The starting design is an 82-residue minibinder that rests against a largely helical surface of a bacterial DUF5659 domain-containing protein. The target sequence may be just one domain of that protein.

Target: MKSIKQVLKNFNPVEDKYISRDFQAFGIWLAEEMEDYKNRGMWIRLAKINHRSILEKCLSFVKDSNADNKIALFLWKLKQLKTENAKTSDKDNKK

Starting design: NPPYFPSIGEFQLYLMEDDGGEPVEFDDDLMRAFAEARDPKLEKEVQRRLNEALAKLPKNASKKEMVKVFKKVVKEVKAENQ

Modelled complex:
């Protein structure tokens, strides 16, 4: 399984400076928000390789839902958002 | 070697990756299997057996074959804890 970590580190988003120091704390916070602390390793890894803004959008999305399977929904939404961002970046690069 | 998954969530993310192969449909049946796998009583054993079973698959096994293995593991662990 390949990590997209290196690709995301080369991207220059406005808030990159907050990722390098606090991703462990943010990941643990996400795990607690999702009631999934025993799997905090996954949430920490997600926080390390994704911008907080995209993860916060996923959290907001699942908190507004009535779904019983919130973790699966979170991960599904994360994939959707990452796919949309990749398409936009790739298509617009030529111009 | 098939990947090792530290959690059920990481297995889900792997199935969702667009790697040019056949896409996995996340229908109601598969989503239910993920919900059942996350039962607090079952999750650790499902994760352990999933990785054990995936390690036995041929290196060219498809994601659909991995889904079949996953559903079987969830069913077996659930039945053992009834």
């Amino acid at each position: 399984m390949k990590s997209i970590k290196q690709v995301l580190k080369n991207f220059n988003p406005v808030e990159d400076k907050y990722i390098s120091r606090d991703f462990q704390a943010f990941g643990i916070w996400l795990a607690e928000e999702m009631e999934d602390y025993k799997n905090r390793g996954m949430w920490i890894r997600l926080a390390k390789i994704n911008h907080r803004s995209i993860l916060e959008k996923c959290l907001s999305f699942v908190k507004d839902s009535n779904a019983d399977n919130k973790i699966a929904l979170f991960l599904w939404k994360l994939k959707q958002l990452k796919t949309e961002n990749a398409k936009t970046s790739d298509k617009d690069n030529k111009k | 070697n098939p990947p090792y998954f530290p959690s059920i969530g990481e297995f889900q993310l792997y199935l969702m990756e667009d790697d040019g192969g056949e896409p996995v449909e996340f229908d109601d049946d598969l989503m239910r299997a993920f919900a059942e796998a996350r039962d607090p009583k079952l999750e650790k054993e499902v994760q352990r057996r999933l990785n054990e079973a995936l390690a036995k698959l041929p290196k060219n096994a498809s994601k659909k074959e991995m889904v079949k293995v996953f559903k079987k593991v969830v069913k077996e662990v659930k039945a053992e804890n009834q």

Nothing here is measured: the structures are computed, and each mutation's effect is inferred from the predicted interface.

The binder's first helix lays Gln12, Leu13 and Met16 across a mostly nonpolar patch formed by target Leu46, Ala72, Leu75 and Trp76, while its Glu10 pairs with target Arg45. The second helix brings Met31, Ala35 and Arg38 against target Asn69, Ile71 and Ala72. From the third helix, Glu43 reaches a target loop carrying Lys38 and Asn39. All mutations are made in the binder, and each is compared with the current lead, the best design up to that point.

Round 1 changes Arg38 to Met in the second helix, where the arginine lies against target Ile71. The result is a large predicted gain, and this variant becomes the current lead. Met38 touches both Ile71 and Ala72 of the target, and elsewhere binder Ser7 settles against target Asn39. The arginine had no salt bridge to the target, so an uncharged, flexible chain probably suits this nonpolar spot better.

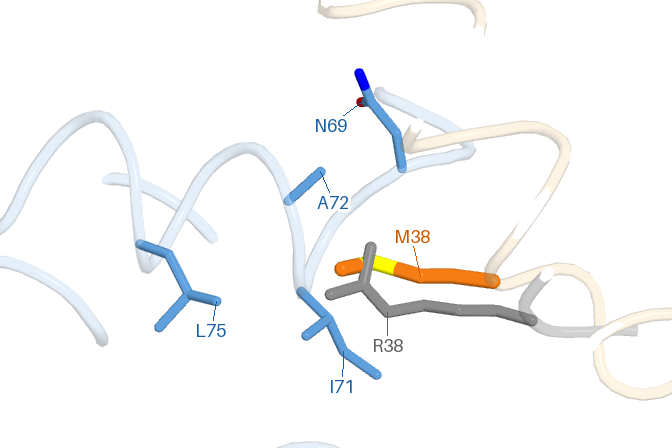
Arg38 to Met near target Asn69, Ile71, Ala72 and Leu75, with the old side chain gray, the new one orange and target residues blue. Throughout, dashed lines are the polar contacts of just the one model drawn; the text goes by what most predictions agree on, which may be fewer bonds.

In round 2 the mutation is Gln12 to Leu. This first-helix glutamine contacts target Ala72 and Leu75 and hydrogen bonds to the backbone of Ala72. The predicted effect is strongly negative, and the binder can no longer be placed reliably on the target. Leucine cannot hydrogen bond through its side chain, which suggests that the amide helps fix the helix in position.

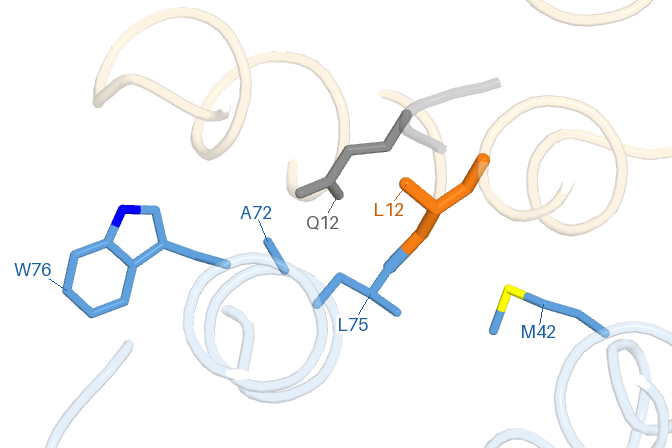
Gln12 to Leu, with target Met42, Ala72, Leu75 and Trp76.

Round 3 takes Asp18 to Tyr, in a binder loop that only grazes target Lys79. The variant comes out behind in the prediction. Tyrosine is just as marginal a neighbor of the lysine, so the contacts do not explain the loss, though a longer-range attraction between opposite charges may have been given up.

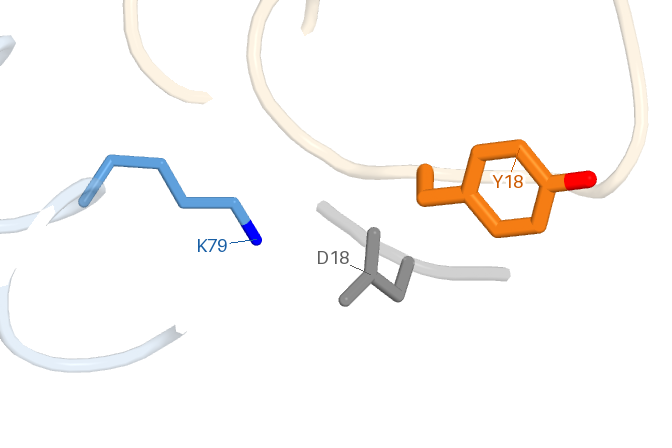
Asp18 to Tyr beside target Lys79.

Round 4 changes Met31 to Leu in the second helix. In the current lead, this methionine rests on target Ala72 and Trp76. The variant is a much poorer predicted binder. Leucine keeps the contact with Trp76 but loses Ala72, probably because a shorter, branched chain cannot span both. Similar hydrophobicity does not make side chains interchangeable.

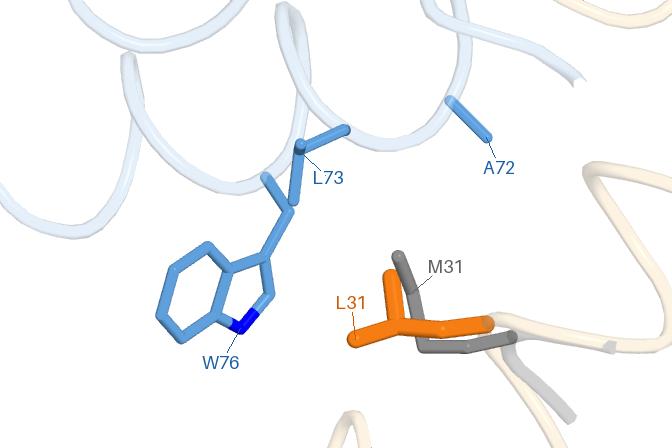
Met31 to Leu, with target Ala72, Leu73 and Trp76.

Round 5 moves to the third helix with Glu43 to Tyr. The glutamate forms a salt bridge with target Lys38 and a hydrogen bond with target Asn39, while sitting near the like charge of target Asp36. The mutation is predicted to be deleterious. Tyrosine still hydrogen bonds to Asn39 and leans on Lys38, but the charge pair is gone. That pair appears to be worth more than relief from the nearby aspartate.

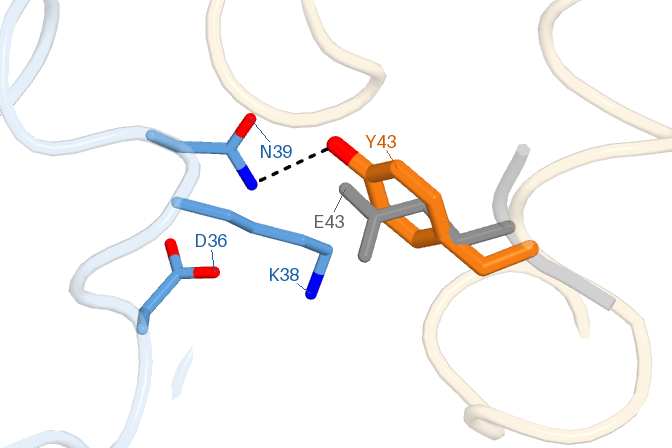
Glu43 to Tyr facing target Asp36, Lys38 and Asn39.

In round 6, Phe34 to Ala alters a second-helix residue that has only a glancing contact with target Ala72. A large predicted loss follows, with no dependable arrangement of the complex. So light a contact hardly accounts for this. The ring may instead support the binder's own fold, holding its helices where the interface needs them.

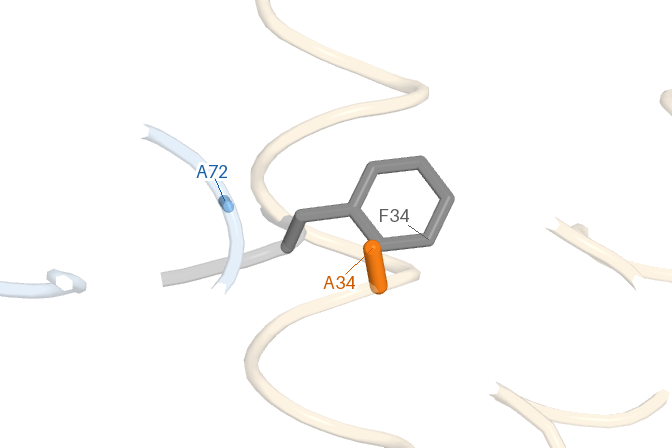
Phe34 to Ala near target Ala72.

Round 7 takes Met16 to Ile. This first-helix methionine lies across target Leu75, Trp76 and Lys79, and its backbone hydrogen bonds to that lysine. The variant comes out far behind in the prediction. Isoleucine still touches Leu75 and Lys79 but loses Trp76 and the hydrogen bond. Binder Phe26 now meets target Trp76, while binder Glu43 parts from target Asp36 and Asn39. A shorter chain that branches near the backbone seems to shift how the whole binder sits.

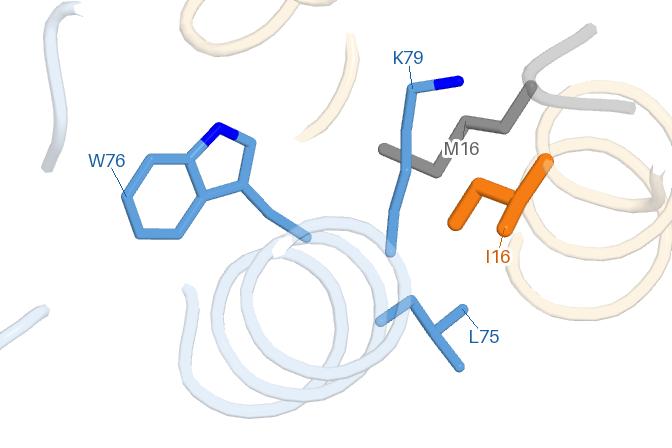
Met16 to Ile, with target Leu75, Trp76 and Lys79.

Round 8 changes Glu10 to Met, also in the first helix, where the glutamate touches target Met42 and forms a salt bridge with target Arg45. This is predicted to be strongly deleterious. Methionine preserves the contact with Met42 but has no charge to offer the arginine, making the missing salt bridge the likely cause.

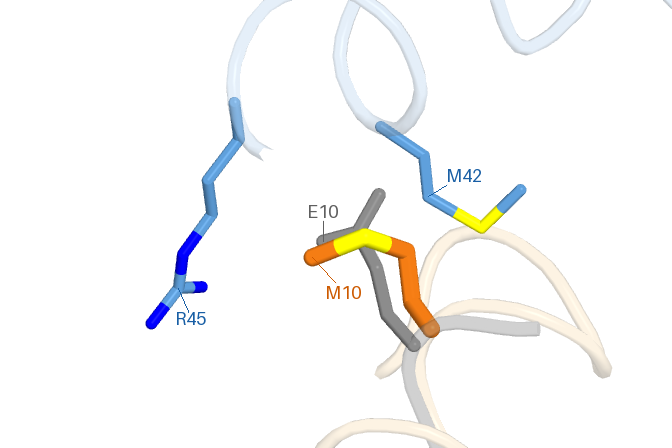
Glu10 to Met beside target Met42 and Arg45.

The mutation in round 9 is Ser7 to Lys, in the loop just before the first helix. The serine sits against target Asn39. The predicted loss is large, and the binder's position becomes uncertain. Lysine may be too long for the space, and its charge may be unwelcome near target Lys38, although there are no trustworthy contacts to confirm either idea.

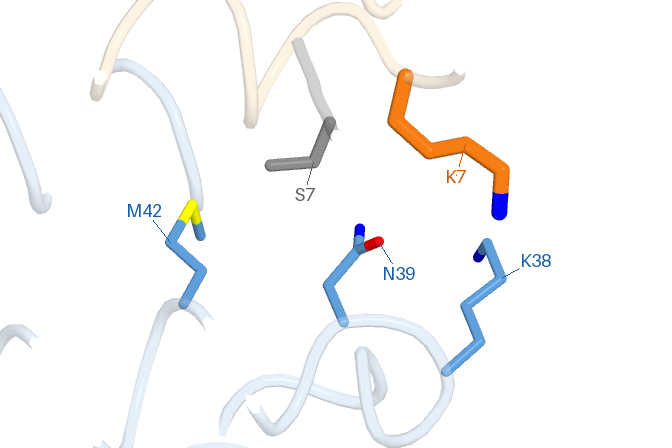
Ser7 to Lys near target Lys38, Asn39 and Met42.

Round 10 takes Glu10 to Asp, again replacing the residue that contacts target Met42 and pairs with target Arg45. The predicted effect is positive, and Asp10 joins Met38 in the current lead. Aspartate retains both interactions, so the contacts alone do not explain the gain. Taken with the methionine variant, this suggests that negative charge is what matters most, and that the shorter acid may present it with a better fit or less flexibility to give up.

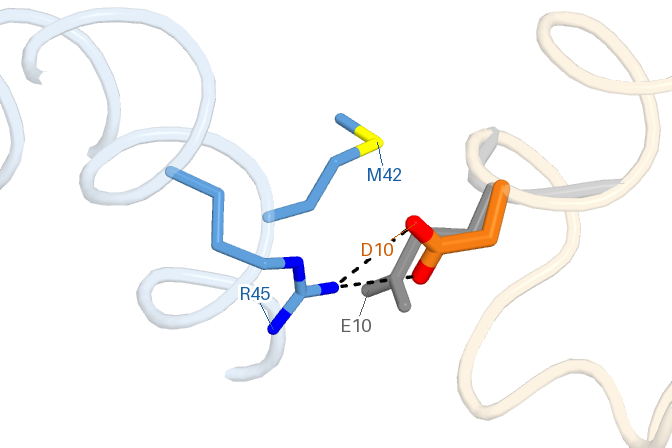
Glu10 to Asp beside target Met42 and Arg45.

Round 11 changes Gly9 to Ala in the first helix, where the glycine just brushes target Met42 and Leu75. The prediction puts this variant far behind the current lead. Alanine makes a fuller contact with Met42, but binder Asp10 loses its own contact there, and binder Glu43 loses its hydrogen bond to target Asn39. Although alanine generally favors helices, its methyl group may act here as a wedge between the proteins.

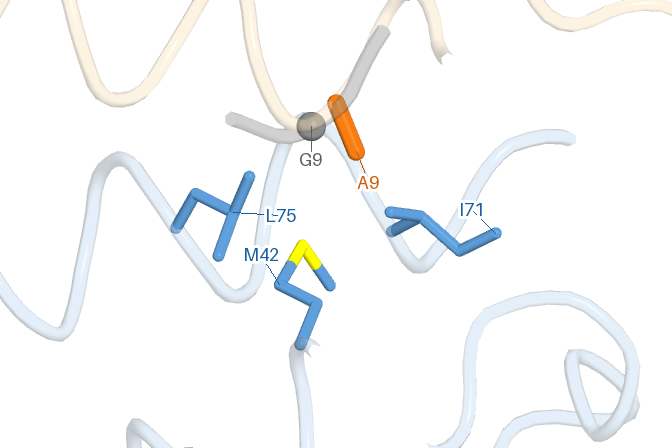
Gly9 to Ala, with target Met42, Ile71 and Leu75.

In round 12 the mutation is Pro3 to Phe, in a loop near the binder's N terminus that makes no consistent contact with the target at this position. The variant is a better predicted binder, so Phe3 is carried forward with Asp10 and Met38. Phenylalanine finds no lasting partner on the target either. The contacts leave the gain unexplained, and an indirect effect on the loop's shape is only a possibility.

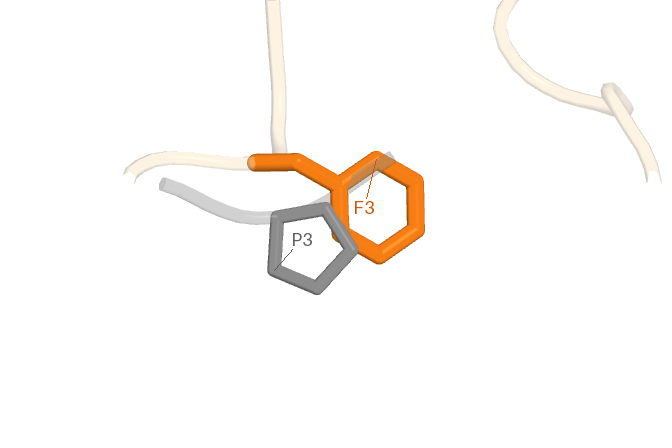
Pro3 to Phe, with no target residue close enough to be drawn.

Round 13 takes Gln12 to Met, replacing the glutamine that lies on target Ala72 and Leu75 and hydrogen bonds to the Ala72 backbone. The outcome is a large predicted loss, and no well-defined complex emerges. Methionine is unbranched and close to glutamine in size, yet it fares much as leucine did. This strengthens the inference that the hydrogen bond is the important feature.

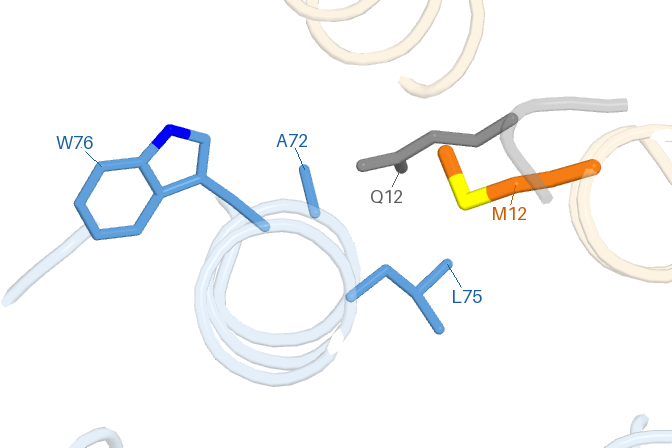
Gln12 to Met, with target Ala72, Leu75 and Trp76.

Round 14 changes Glu43 to Asn. The glutamate still pairs with target Lys38, hydrogen bonds to target Asn39 and lies close to target Asp36. The predicted effect is strongly negative. Asparagine makes only a hydrogen bond to Lys38, giving up both the salt bridge and the link to Asn39. Both neutral replacements therefore point to the value of the charge, and this one suggests that reach matters too.

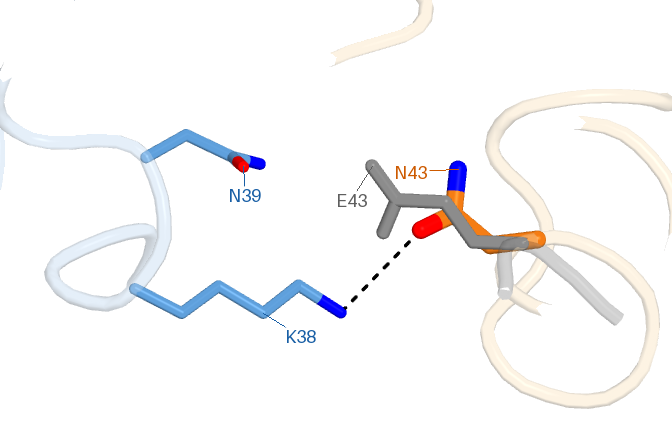
Glu43 to Asn facing target Lys38 and Asn39.

In round 15, Ser7 to Tyr replaces the loop serine that touches target Asn39. This yields a far poorer predicted binder. The ring contacts target Asn39, Gly41 and Met42, but binder Asp10 comes away from target Met42, and binder Leu13 from target Met42 and Leu46. As with lysine, bulk is a plausible cause: the tyrosine seems to gain its contacts by displacing the first helix.

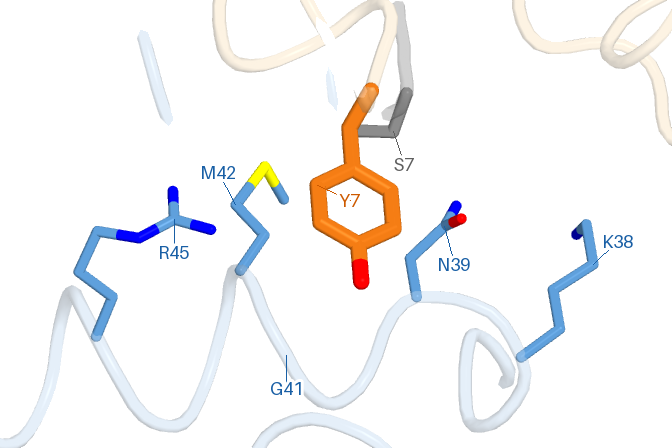
Ser7 to Tyr, with target Lys38, Asn39, Gly41, Met42 and Arg45.

Round 16 takes Gly9 to Ile, at the first-helix position that lightly touches target Met42 and Leu75. The mutation is predicted to be highly deleterious, leaving the binder without a reliable placement. Together with the alanine result, this implies that the helix approaches the target too closely here to accommodate a side chain.

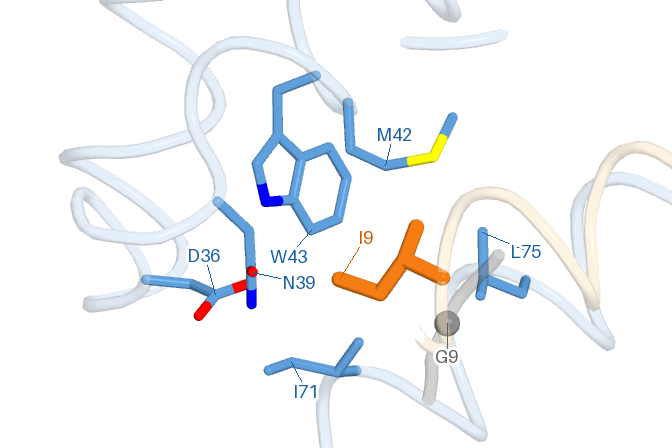
Gly9 to Ile among target Asp36, Asn39, Met42, Trp43, Ile71 and Leu75.

The best design overall combines Arg38 to Met, Glu10 to Asp and Pro3 to Phe. It comes out far ahead of the starting design in the prediction, and its interface is modelled with confidence.

Final design: NPFYFPSIGDFQLYLMEDDGGEPVEFDDDLMRAFAEAMDPKLEKEVQRRLNEALAKLPKNASKKEMVKVFKKVVKEVKAENQ

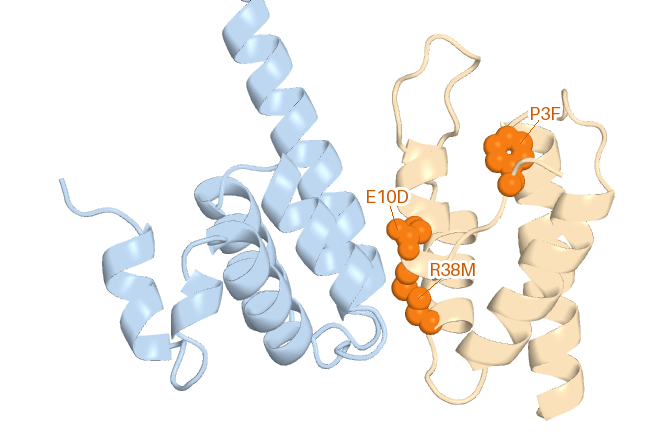
The whole final complex, with the target pale blue, the binder pale orange and the side chains that differ from the start as orange spheres.

Against this target, the predictions favor a nonpolar center held in place by specific polar contacts. Binder Leu13 covers target Met42, Leu46 and Leu75, while methionines at binder positions 16, 31 and 38 spread over target Ile71, Ala72, Leu75 and Trp76, with binder Ala35 resting on target Asn69 alongside. The preferred polar residues in the binder are a glutamine at 12 for the backbone of target Ala72, an acid at 10 for target Arg45, with aspartate ahead of glutamate, and a glutamate at 43 for target Lys38 and Asn39. Binder Phe3, Asp18 and Phe34 are also favored over the alternatives tried, despite little or no direct contact.

The predictions argue against shorter, branched replacements for binder Met16 and Met31, against a nonpolar residue at 12, and against removing the charge at 10 or 43. They also favor keeping binder Ser7 and Gly9 small, since added bulk there can gain a local contact while disturbing others across the interface.